The target is an Immunity 22 family protein from a Planctomycetales bacterium, and the binder is a nanobody. The site poses a mixed chemical problem: greasy and aromatic side chains lie beside carboxylates and exposed strand backbone. A binder has to bury the first without stranding the second. Every structure and every verdict on binding here comes from computed models of the complex, not from measurement, so whether any of these designs really binds is unknown.

Target sequence: MLINDAHIWVAHFESEDALEQYMEETYDEDNDDAPISQFAADQGQAFYDHDLVYAQFHDSPTARALVEGWGFPEESVATVVQAIVELNAPNANVCFVADKDEFDQPCSIKGNGYELWYVGQFDGCSM

Starting nanobody, the first reference: QVQLQESGGGLVQAGGSLRLSCAASGNLPIHMPMGWYRQAPGKEREFVAAIFYSGGANYADSVKGRFTISRDNAKNTVYLQMNSLKPEDTAVYYCASFGGKYWGQGTQVTVSS

This is the structural model for those sequences.
């Protein structure tokens, strides 16, 4: 399985359960335009292929811990870590990774009890 | 701290069946693809099967039609049903996550002739 280029967000959620609820999918049989999850809604679209969208909750991570382990090249890991530091999001505890083609206009969002910071698009990862 | 724990290995005669389980615990990434790999003594680890969150599956040619991978997303558990086992299926079987970061400790499968 290979993601050539990926969008990365970091985020803060109050708990892993909060992240799981954020990513919980529902499908409205009467309205195909209804977002499948709060993540989809926040990113301004109804749908994404959940085989190409991932998120991981961490307990008190460093910036590096958020991005390592996704199979990014070492050069890309360093670049992503620096971008996270420059966002000044020291309480971030979630990383979202999505294939570049799954989101048209990825964006930062502040919601009730959570915040997402869009980091950028980076060289892809592989298994 | 993600942990993967395999179970279900053992000794079986050729032509028999075994079902392996892999239970994931900790902060496993949401939608994480999972797979099975195996390693026989003196050989390199080789791919066996992988399954996406949606249930789509891929298999090594050597096991197609005999092995079936499945997952229960509510339980964070992946299964490998192995039918029509052959002596060349003898190996330690490992559960692993996308990117190769998380691996189980392995479970031994031995197929006697």
């Amino acid at each position: 399985m290979l993601i050539n280029d990926a969008h990365i967000w970091v985020a803060h959620f109050e708990s892993e359960d909060a992240l799981e609820q954020y990513m919980e999918e529902t499908y409205d049989e009467d309205n195909d335009d209804a977002p499948i999850s709060q993540f989809a809604a926040d990113q301004g679209q109804a749908f994404y292929d959940h085989d190409l969208v991932y998120a991981q909750f961490h307990d008190s991570p460093t910036a590096r811990a958020l991005v390592e382990g996704w199979g990014f090249p070492e050069e890309s890991v360093a670049t992503v870590v620096q971008a996270i530091v420059e966002l000044n999001a020291p309480n971030a505890n979630v990383c979202f990774v999505a294939d570049k083609d799954e989101f048209d206009q990825p964006c930062s969002i502040k919601g009730n009890g959570y915040e997402l910071w869009y980091v950028g698009q980076f060289d892809g990862c592989s298994m | 701290q993600v942990q993967l724990q395999e179970s279900g290995g053992g000794l079986v005669q050729a032509g028999g069946s075994l079902r392996l389980s892999c239970a994931a615990s900790g902060n496993l990434p949401i939608h994480m693809p999972m797979g099975w790999y195996r390693q026989a003594p003196g050989k390199e680890r080789e791919f066996v099967a992988a399954i996406f969150y949606s249930g789509g599956a891929n298999y090594a040619d050597s096991v197609k039609g005999r092995f079936t991978i499945s997952r229960d997303n509510a339980k964070n558990t992946v299964y490998l049903q192995m039918n029509s086992l052959k002596p060349e299926d003898t190996a330690v079987y490992y559960c692993a996550s996308f990117g190769g970061k998380y691996w189980g400790q392995g479970t031994q499968v031995t197929v006697s002739s």

Numbering runs sequentially along each chain. On the target, a helix offers E16, L19, E20 and M23; a strand offers V53 to F57; loops supply H50, the acidic D51, and W70, with C125 and M127 near the chain's end. In the starting model, the binder's CDR1 lies along the helix and strand: I30 packs on L19, E20 and M23, and its backbone pairs with that of A55. CDR2 meets D51 through Y53 and S54. CDR3 brings F98 to M127 and K101 to the backbone of E68.

## Trial 1: P29A

P29A: predicted binding improves over the reference. Position 29 is in CDR1, where proline packs on the target's Q56 and W70. Alanine keeps both contacts with a smaller side chain. The visible gain is elsewhere: the binder's F98 now also packs on W70. That extra aromatic contact may contribute, though the contacts at position 29 itself do not explain the improvement. P29A is carried forward, and the reference now has A29.

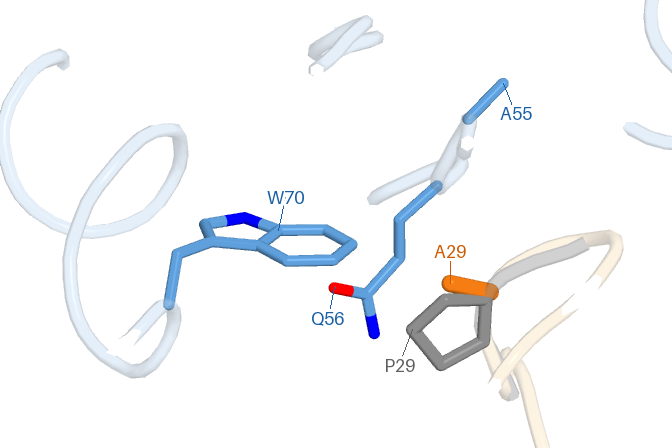
The P29A substitution, with the old side chain in gray, the new one in orange, and target residues A55, Q56 and W70 in blue. The close-ups each come from a single predicted structure, whose polar contacts are dashed; the text counts only contacts that most of the models share.

## Trial 2: H31N

The H31N variant shows reduced predicted binding to the target. H31, in CDR1, hydrogen-bonds through its side chain to the backbone of H50 and V53 and packs on H50 and Y54. N31 keeps all of these contacts in the model. What it lacks is the aromatic ring, so its packing against H50 and Y54 is probably less extensive. Nearby, the binder's N27 gives up its hydrogen bond to E16 and takes one to the backbone of F57. The reference keeps H31.

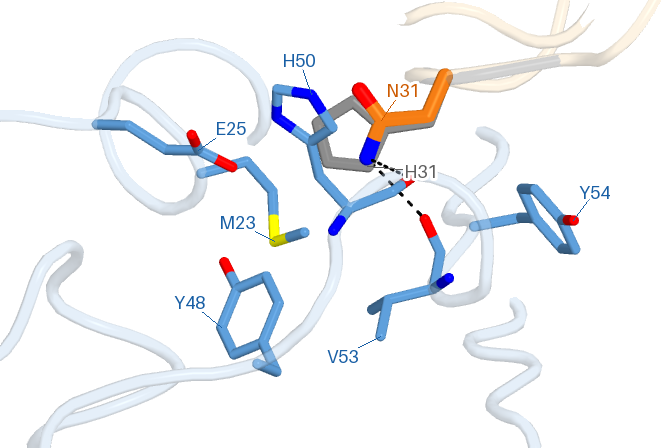
The H31N substitution, with target residues M23, E25, Y48, H50, V53 and Y54.

## Trial 3: F52L, Y53E and F98L

The model says F52L, Y53E and F98L together weaken the interface by a large margin. In the reference, F52 packs on D51 from CDR2; its neighbor Y53 packs on H50 and makes a backbone hydrogen bond to D51; F98, in CDR3, packs on W70, C125 and M127. In the variant the whole pose shifts. L52 moves to M1 and M127, L98 packs on Y54 and W70, and E53 has no lasting contact. A negative charge near D51 is plausibly unfavorable, but three substitutions arrive at once and none can be blamed alone. The reference stands.

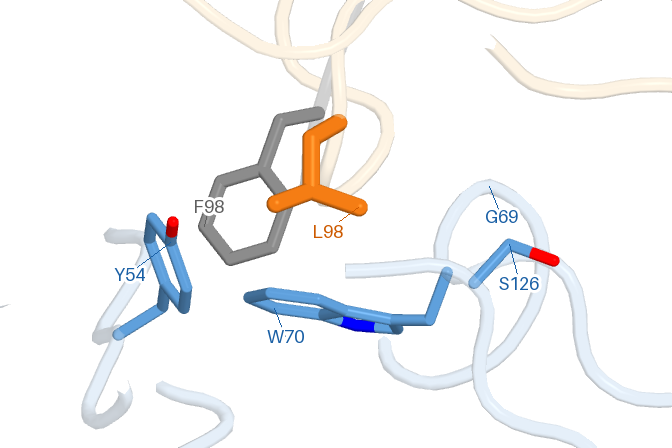
The F98L substitution, with the old binder laid onto the new pose and target residues Y54, G69, W70 and S126.

## Trial 4: F98V

F98V: predicted binding deteriorates sharply versus the reference. This is a single substitution at the CDR3 position that packs on W70, C125 and M127. The model does not settle on a trustworthy placement for the variant, so there are no new contacts to interpret. A likely reason is that valine is smaller and has no aromatic ring, leaving this greasy pocket poorly filled. F98 stays in the reference.

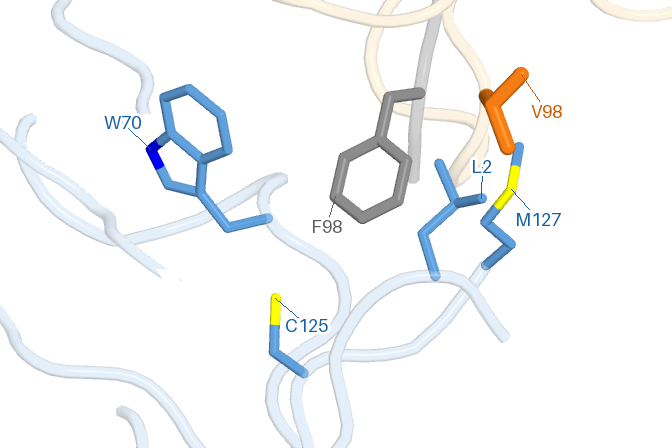
The F98V substitution, with the variant laid onto the earlier design's pose and target residues L2, W70, C125 and M127.

## Trial 5: F52T

The F52T variant shows reduced predicted binding to the target. F52 sits in CDR2 and packs on D51. T52 still packs there, adds a side-chain hydrogen bond to D51, and reaches M1. On paper this looks like a fair trade of an aromatic ring for a hydroxyl beside a carboxylate, so the contacts do not explain the loss. The reference keeps F52.

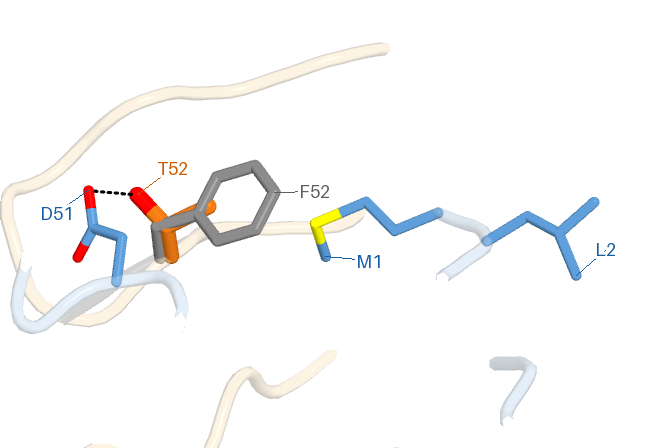
The F52T substitution, with target residues M1, L2 and D51.

## Trial 6: S54N

The model says S54N weakens the interface with the target, and by a wide margin. S54, in CDR2, holds D51 twice, with one hydrogen bond from its backbone and another from its side chain. For N54 the model offers no dependable pose, so it is unclear which of these bonds survive. Asparagine is also polar but larger, and the added size may be harder to fit at this tight contact. S54 remains.

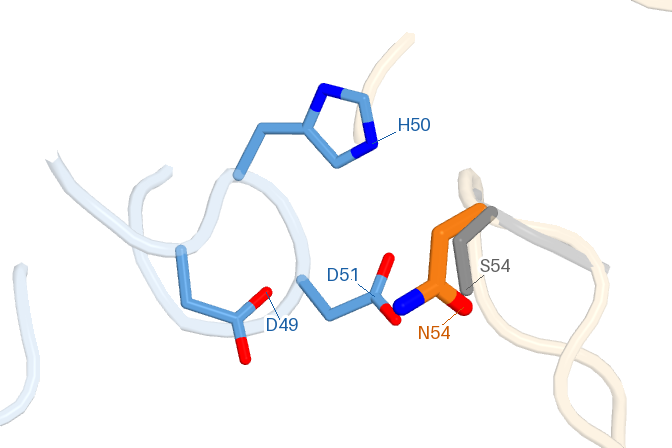
The S54N substitution, with the variant laid onto the earlier design's pose and target residues D49, H50 and D51.

## Trial 7: L28I, M34F and F52T

L28I, M34F and F52T: predicted binding improves over the reference. T52 packs on D51 and hydrogen-bonds to it, much as in trial 5. In CDR1, residue 28 is marginal either way, with leucine grazing Q56 and isoleucine grazing E16. Residue 34 has no lasting contact with the target as methionine or as phenylalanine. Since F52T alone is predicted to weaken binding, the gain depends on its companions, perhaps through indirect support of the CDR1 loop. Which of the two matters is not resolved. All three substitutions are carried forward, joining A29 in the reference.

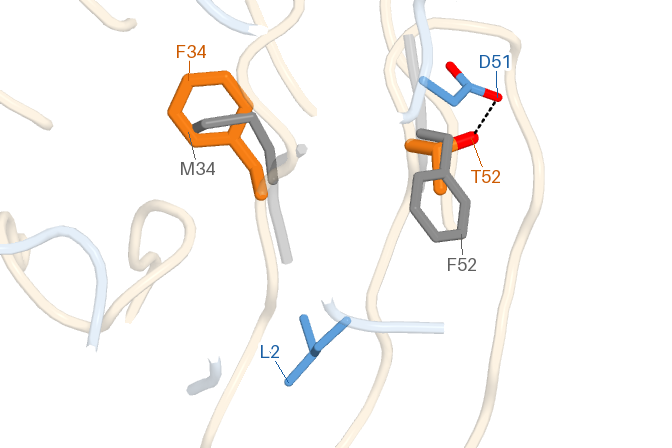
The F52T and M34F substitutions, with target residues L2 and D51.

## Trial 8: K101L

The K101L variant shows essentially unchanged predicted binding to the target. K101, in CDR3, hydrogen-bonds through its side chain to the backbone of A65 and E68 and packs on E68 and G69. L101 can make no such hydrogen bonds and keeps only the packing on G69. The lysine's polar contacts therefore seem to add little net benefit, possibly because they lie at an exposed edge. With no gain to adopt, the reference keeps K101.

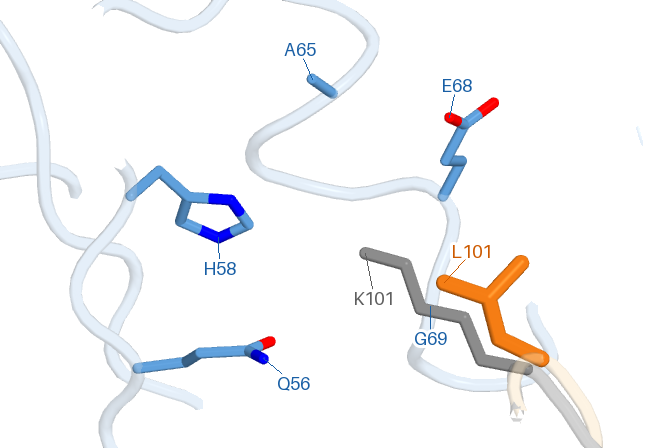
The K101L substitution, with target residues Q56, H58, A65, E68 and G69.

## Trial 9: A29K, P33K and S54K

The model says A29K, P33K and S54K together greatly weaken the interface with the target. In the reference, A29 packs on Q56 and W70, P33 packs on Y54, and S54 hydrogen-bonds to D51. The variant adopts a different pose in which K29 and K54 have no lasting contact, while K33 trades packing for a hydrogen bond to Y54. Despite the acidic residues nearby, three added positive charges find no salt bridge at these positions. The loss belongs to the group, and the reference is unchanged.

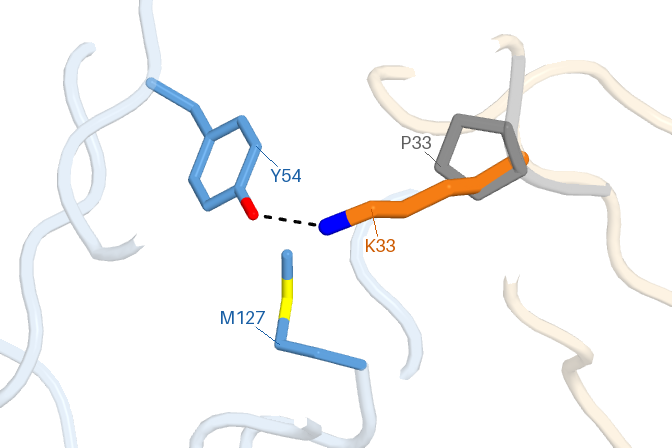
The P33K substitution, with the old binder laid onto the new pose and target residues Y54 and M127.

## Trial 10: G26A, Y53N and F98S

G26A, Y53N and F98S: predicted binding deteriorates sharply versus the reference. G26, at the start of CDR1, only grazes E16, and A26 does no more. Y53 loses both its packing on H50 and its backbone bond to D51 when it becomes asparagine. S98 keeps M127 but gives up W70 and C125. The pose changes too. Small, polar serine is a poor match for that greasy surface, which probably contributes, though the trial does not separate the three. The reference stands.

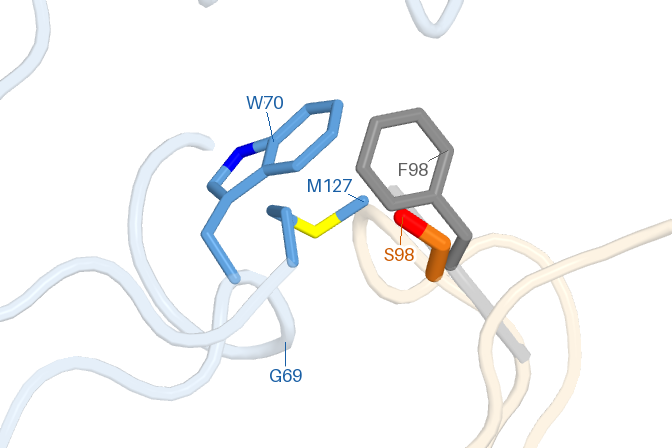
The F98S substitution, with the old binder laid onto the new pose and target residues G69, W70 and M127.

## Trial 11: I28L, H31G and K101H

The I28L, H31G and K101H variant shows much reduced predicted binding to the target. G31 has no side chain, so the hydrogen bonds to the backbone of H50 and V53 disappear and only slight contact with V53 and Y54 remains. H101 still bonds to the backbone of E68 but not to that of A65. L28 stays marginal. N27 also swaps its bond to E16 for one to the backbone of F57, and the binder's M32 leaves W70. Losing the histidine side chain is a plausible contributor, not an isolated cause. Nothing is carried forward.

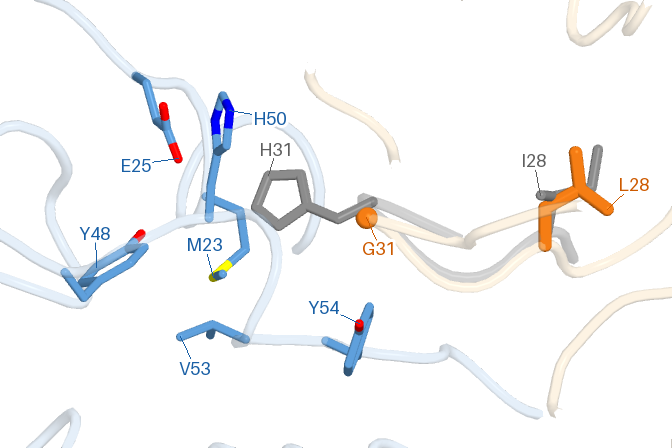
The H31G and I28L substitutions, with target residues M23, E25, Y48, H50, V53 and Y54.

## Trial 12: I30M, S97I and G100R

The model says I30M, S97I and G100R together weaken the interface with the target by a large margin. M30 still packs on L19 and M23 and keeps the backbone pairing with A55, but loses E20. In CDR3, I97 finds no lasting contact, while R100 gains a hydrogen bond to Q56 and packs on G69 and W70. Meanwhile N27 loses its bond to E16 and its packing on F57. The new arginine contacts do not offset whatever is lost, and the contacts do not show which substitution is responsible. The reference is unchanged.

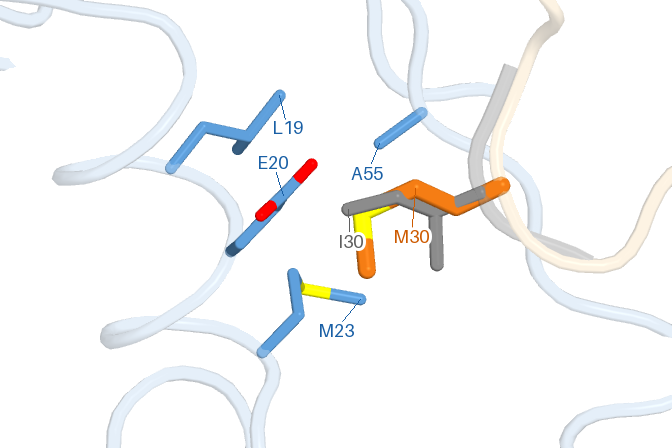
The I30M substitution, with target residues L19, E20, M23 and A55.

## Trial 13: A29I

A29I: predicted binding holds steady versus the reference. I29 keeps the packing on Q56 and W70 and adds Y54, as suits a larger greasy side chain. Yet M32 and F98 both lose their packing on W70, so the gain at position 29 may be offset by what its neighbors give up. The reference keeps A29.

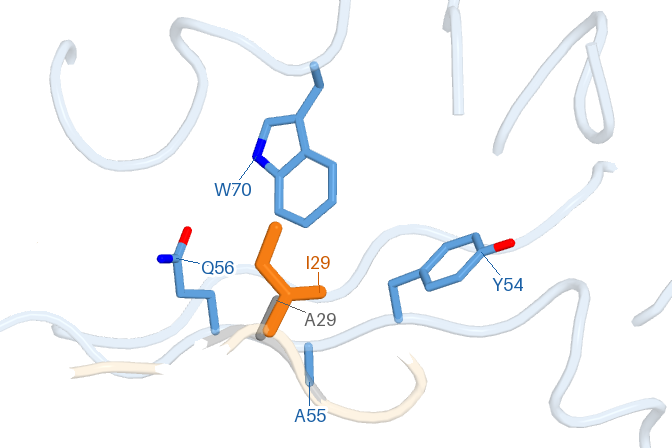
The A29I substitution, with target residues Y54, A55, Q56 and W70.

## Trial 14: S54N, S97P and G99R

The S54N, S97P and G99R variant shows much reduced predicted binding to the target. Here N54 has a clear pose, bonding to H50 and D51 and keeping the backbone bond to D51. R99, in CDR3, hydrogen-bonds to S126, while P97 has no lasting contact. Against this, N27 loses E16 and its packing on F57, and M32 leaves W70. The local gains do not explain the poor result, and the trial cannot assign it to one substitution. The reference stands.

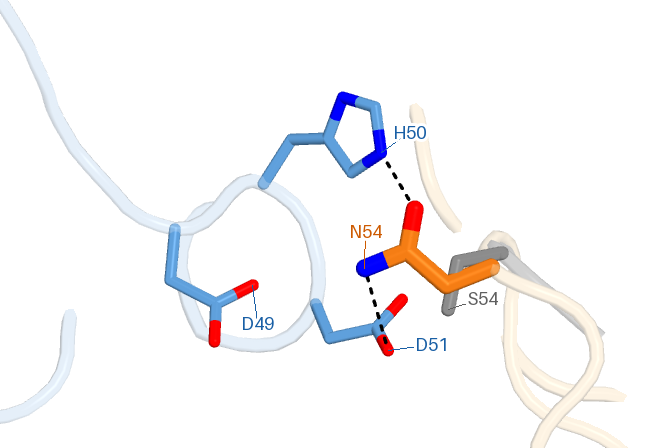
The S54N substitution, with target residues D49, H50 and D51.

## Trial 15: S97Y

The model says S97Y weakens the interface with the target. S97, in CDR3, merely grazes M127, and Y97 merely grazes Q56. The large ring thus gains no firm partner of its own. Around it, F98 picks up Q56, but N27 loses its packing on F57 and A29 its packing on W70. The added bulk may disturb these neighbors. S97 stays.

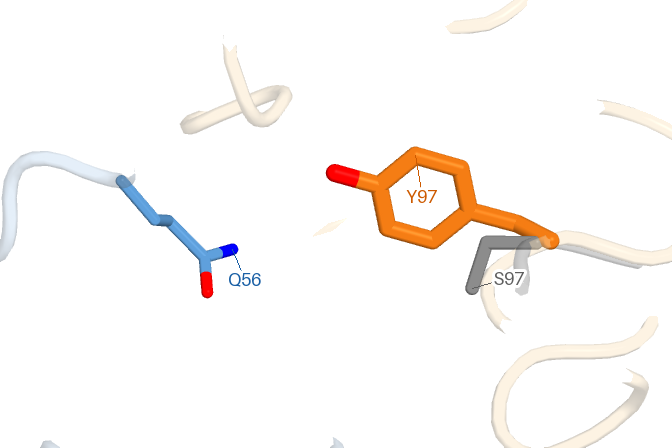
The S97Y substitution, with target residue Q56.

## Trial 16: S54R

S54R: predicted binding deteriorates sharply versus the reference. R54 forms a salt bridge with D49 and keeps the backbone hydrogen bond to D51, but the serine side chain's own bond to D51 is gone. The attraction between opposite charges evidently does not rescue the model; arginine's size may cost more than its charge returns. The reference keeps S54.

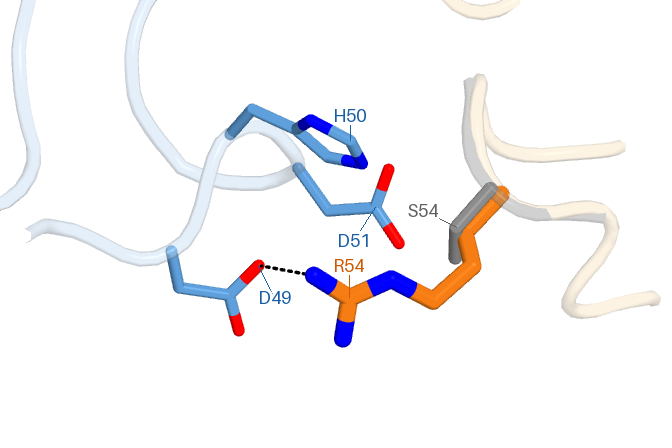
The S54R substitution, with target residues D49, H50 and D51.

## The design that stands

The best design overall is the reference set in trial 7, which carries L28I, P29A, M34F and F52T. Its predicted binding is far better than the starting nanobody's, and its modelled interface is confident.

Final sequence: QVQLQESGGGLVQAGGSLRLSCAASGNIAIHMPFGWYRQAPGKEREFVAAITYSGGANYADSVKGRFTISRDNAKNTVYLQMNSLKPEDTAVYYCASFGGKYWGQGTQVTVSS

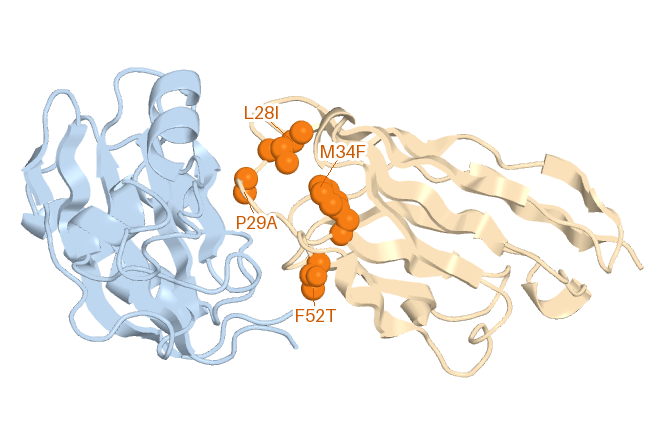
The whole final complex, with the target in pale blue, the binder in pale orange, and the side chains that differ from the start as orange spheres.

## What this target wants from a binder

The predictions favor a large aromatic side chain at position 98, set against W70, C125 and M127. Valine alone is strongly disfavored there, and leucine and serine appear only in groups that fare badly. Position 54 calls for a small hydroxyl side chain at D51: asparagine and arginine each do much worse alone, and lysine fails in company. The acidic surroundings are therefore no invitation to place a long positive chain there.

Position 31 favors histidine, which combines hydrogen bonding to strand backbone with an aromatic face for H50 and Y54. Position 29 favors a compact greasy residue; alanine improves on proline, and isoleucine merely matches alanine. Threonine at 52 is favored only alongside the changes at 28 and 34, so it should not be copied alone. Position 101 tolerates leucine as well as lysine.

I30 against the helix and Y53 against H50 look important from their contacts, but their replacements were tried only in groups. N27's bond to E16 is missing from several weaker variants, a hint worth heeding although N27 itself was never changed. Finally, the predictions advise against adding bulk at position 97, and against judging a substitution by its new contacts alone: several variants gain hydrogen bonds or a salt bridge and are still predicted to bind worse.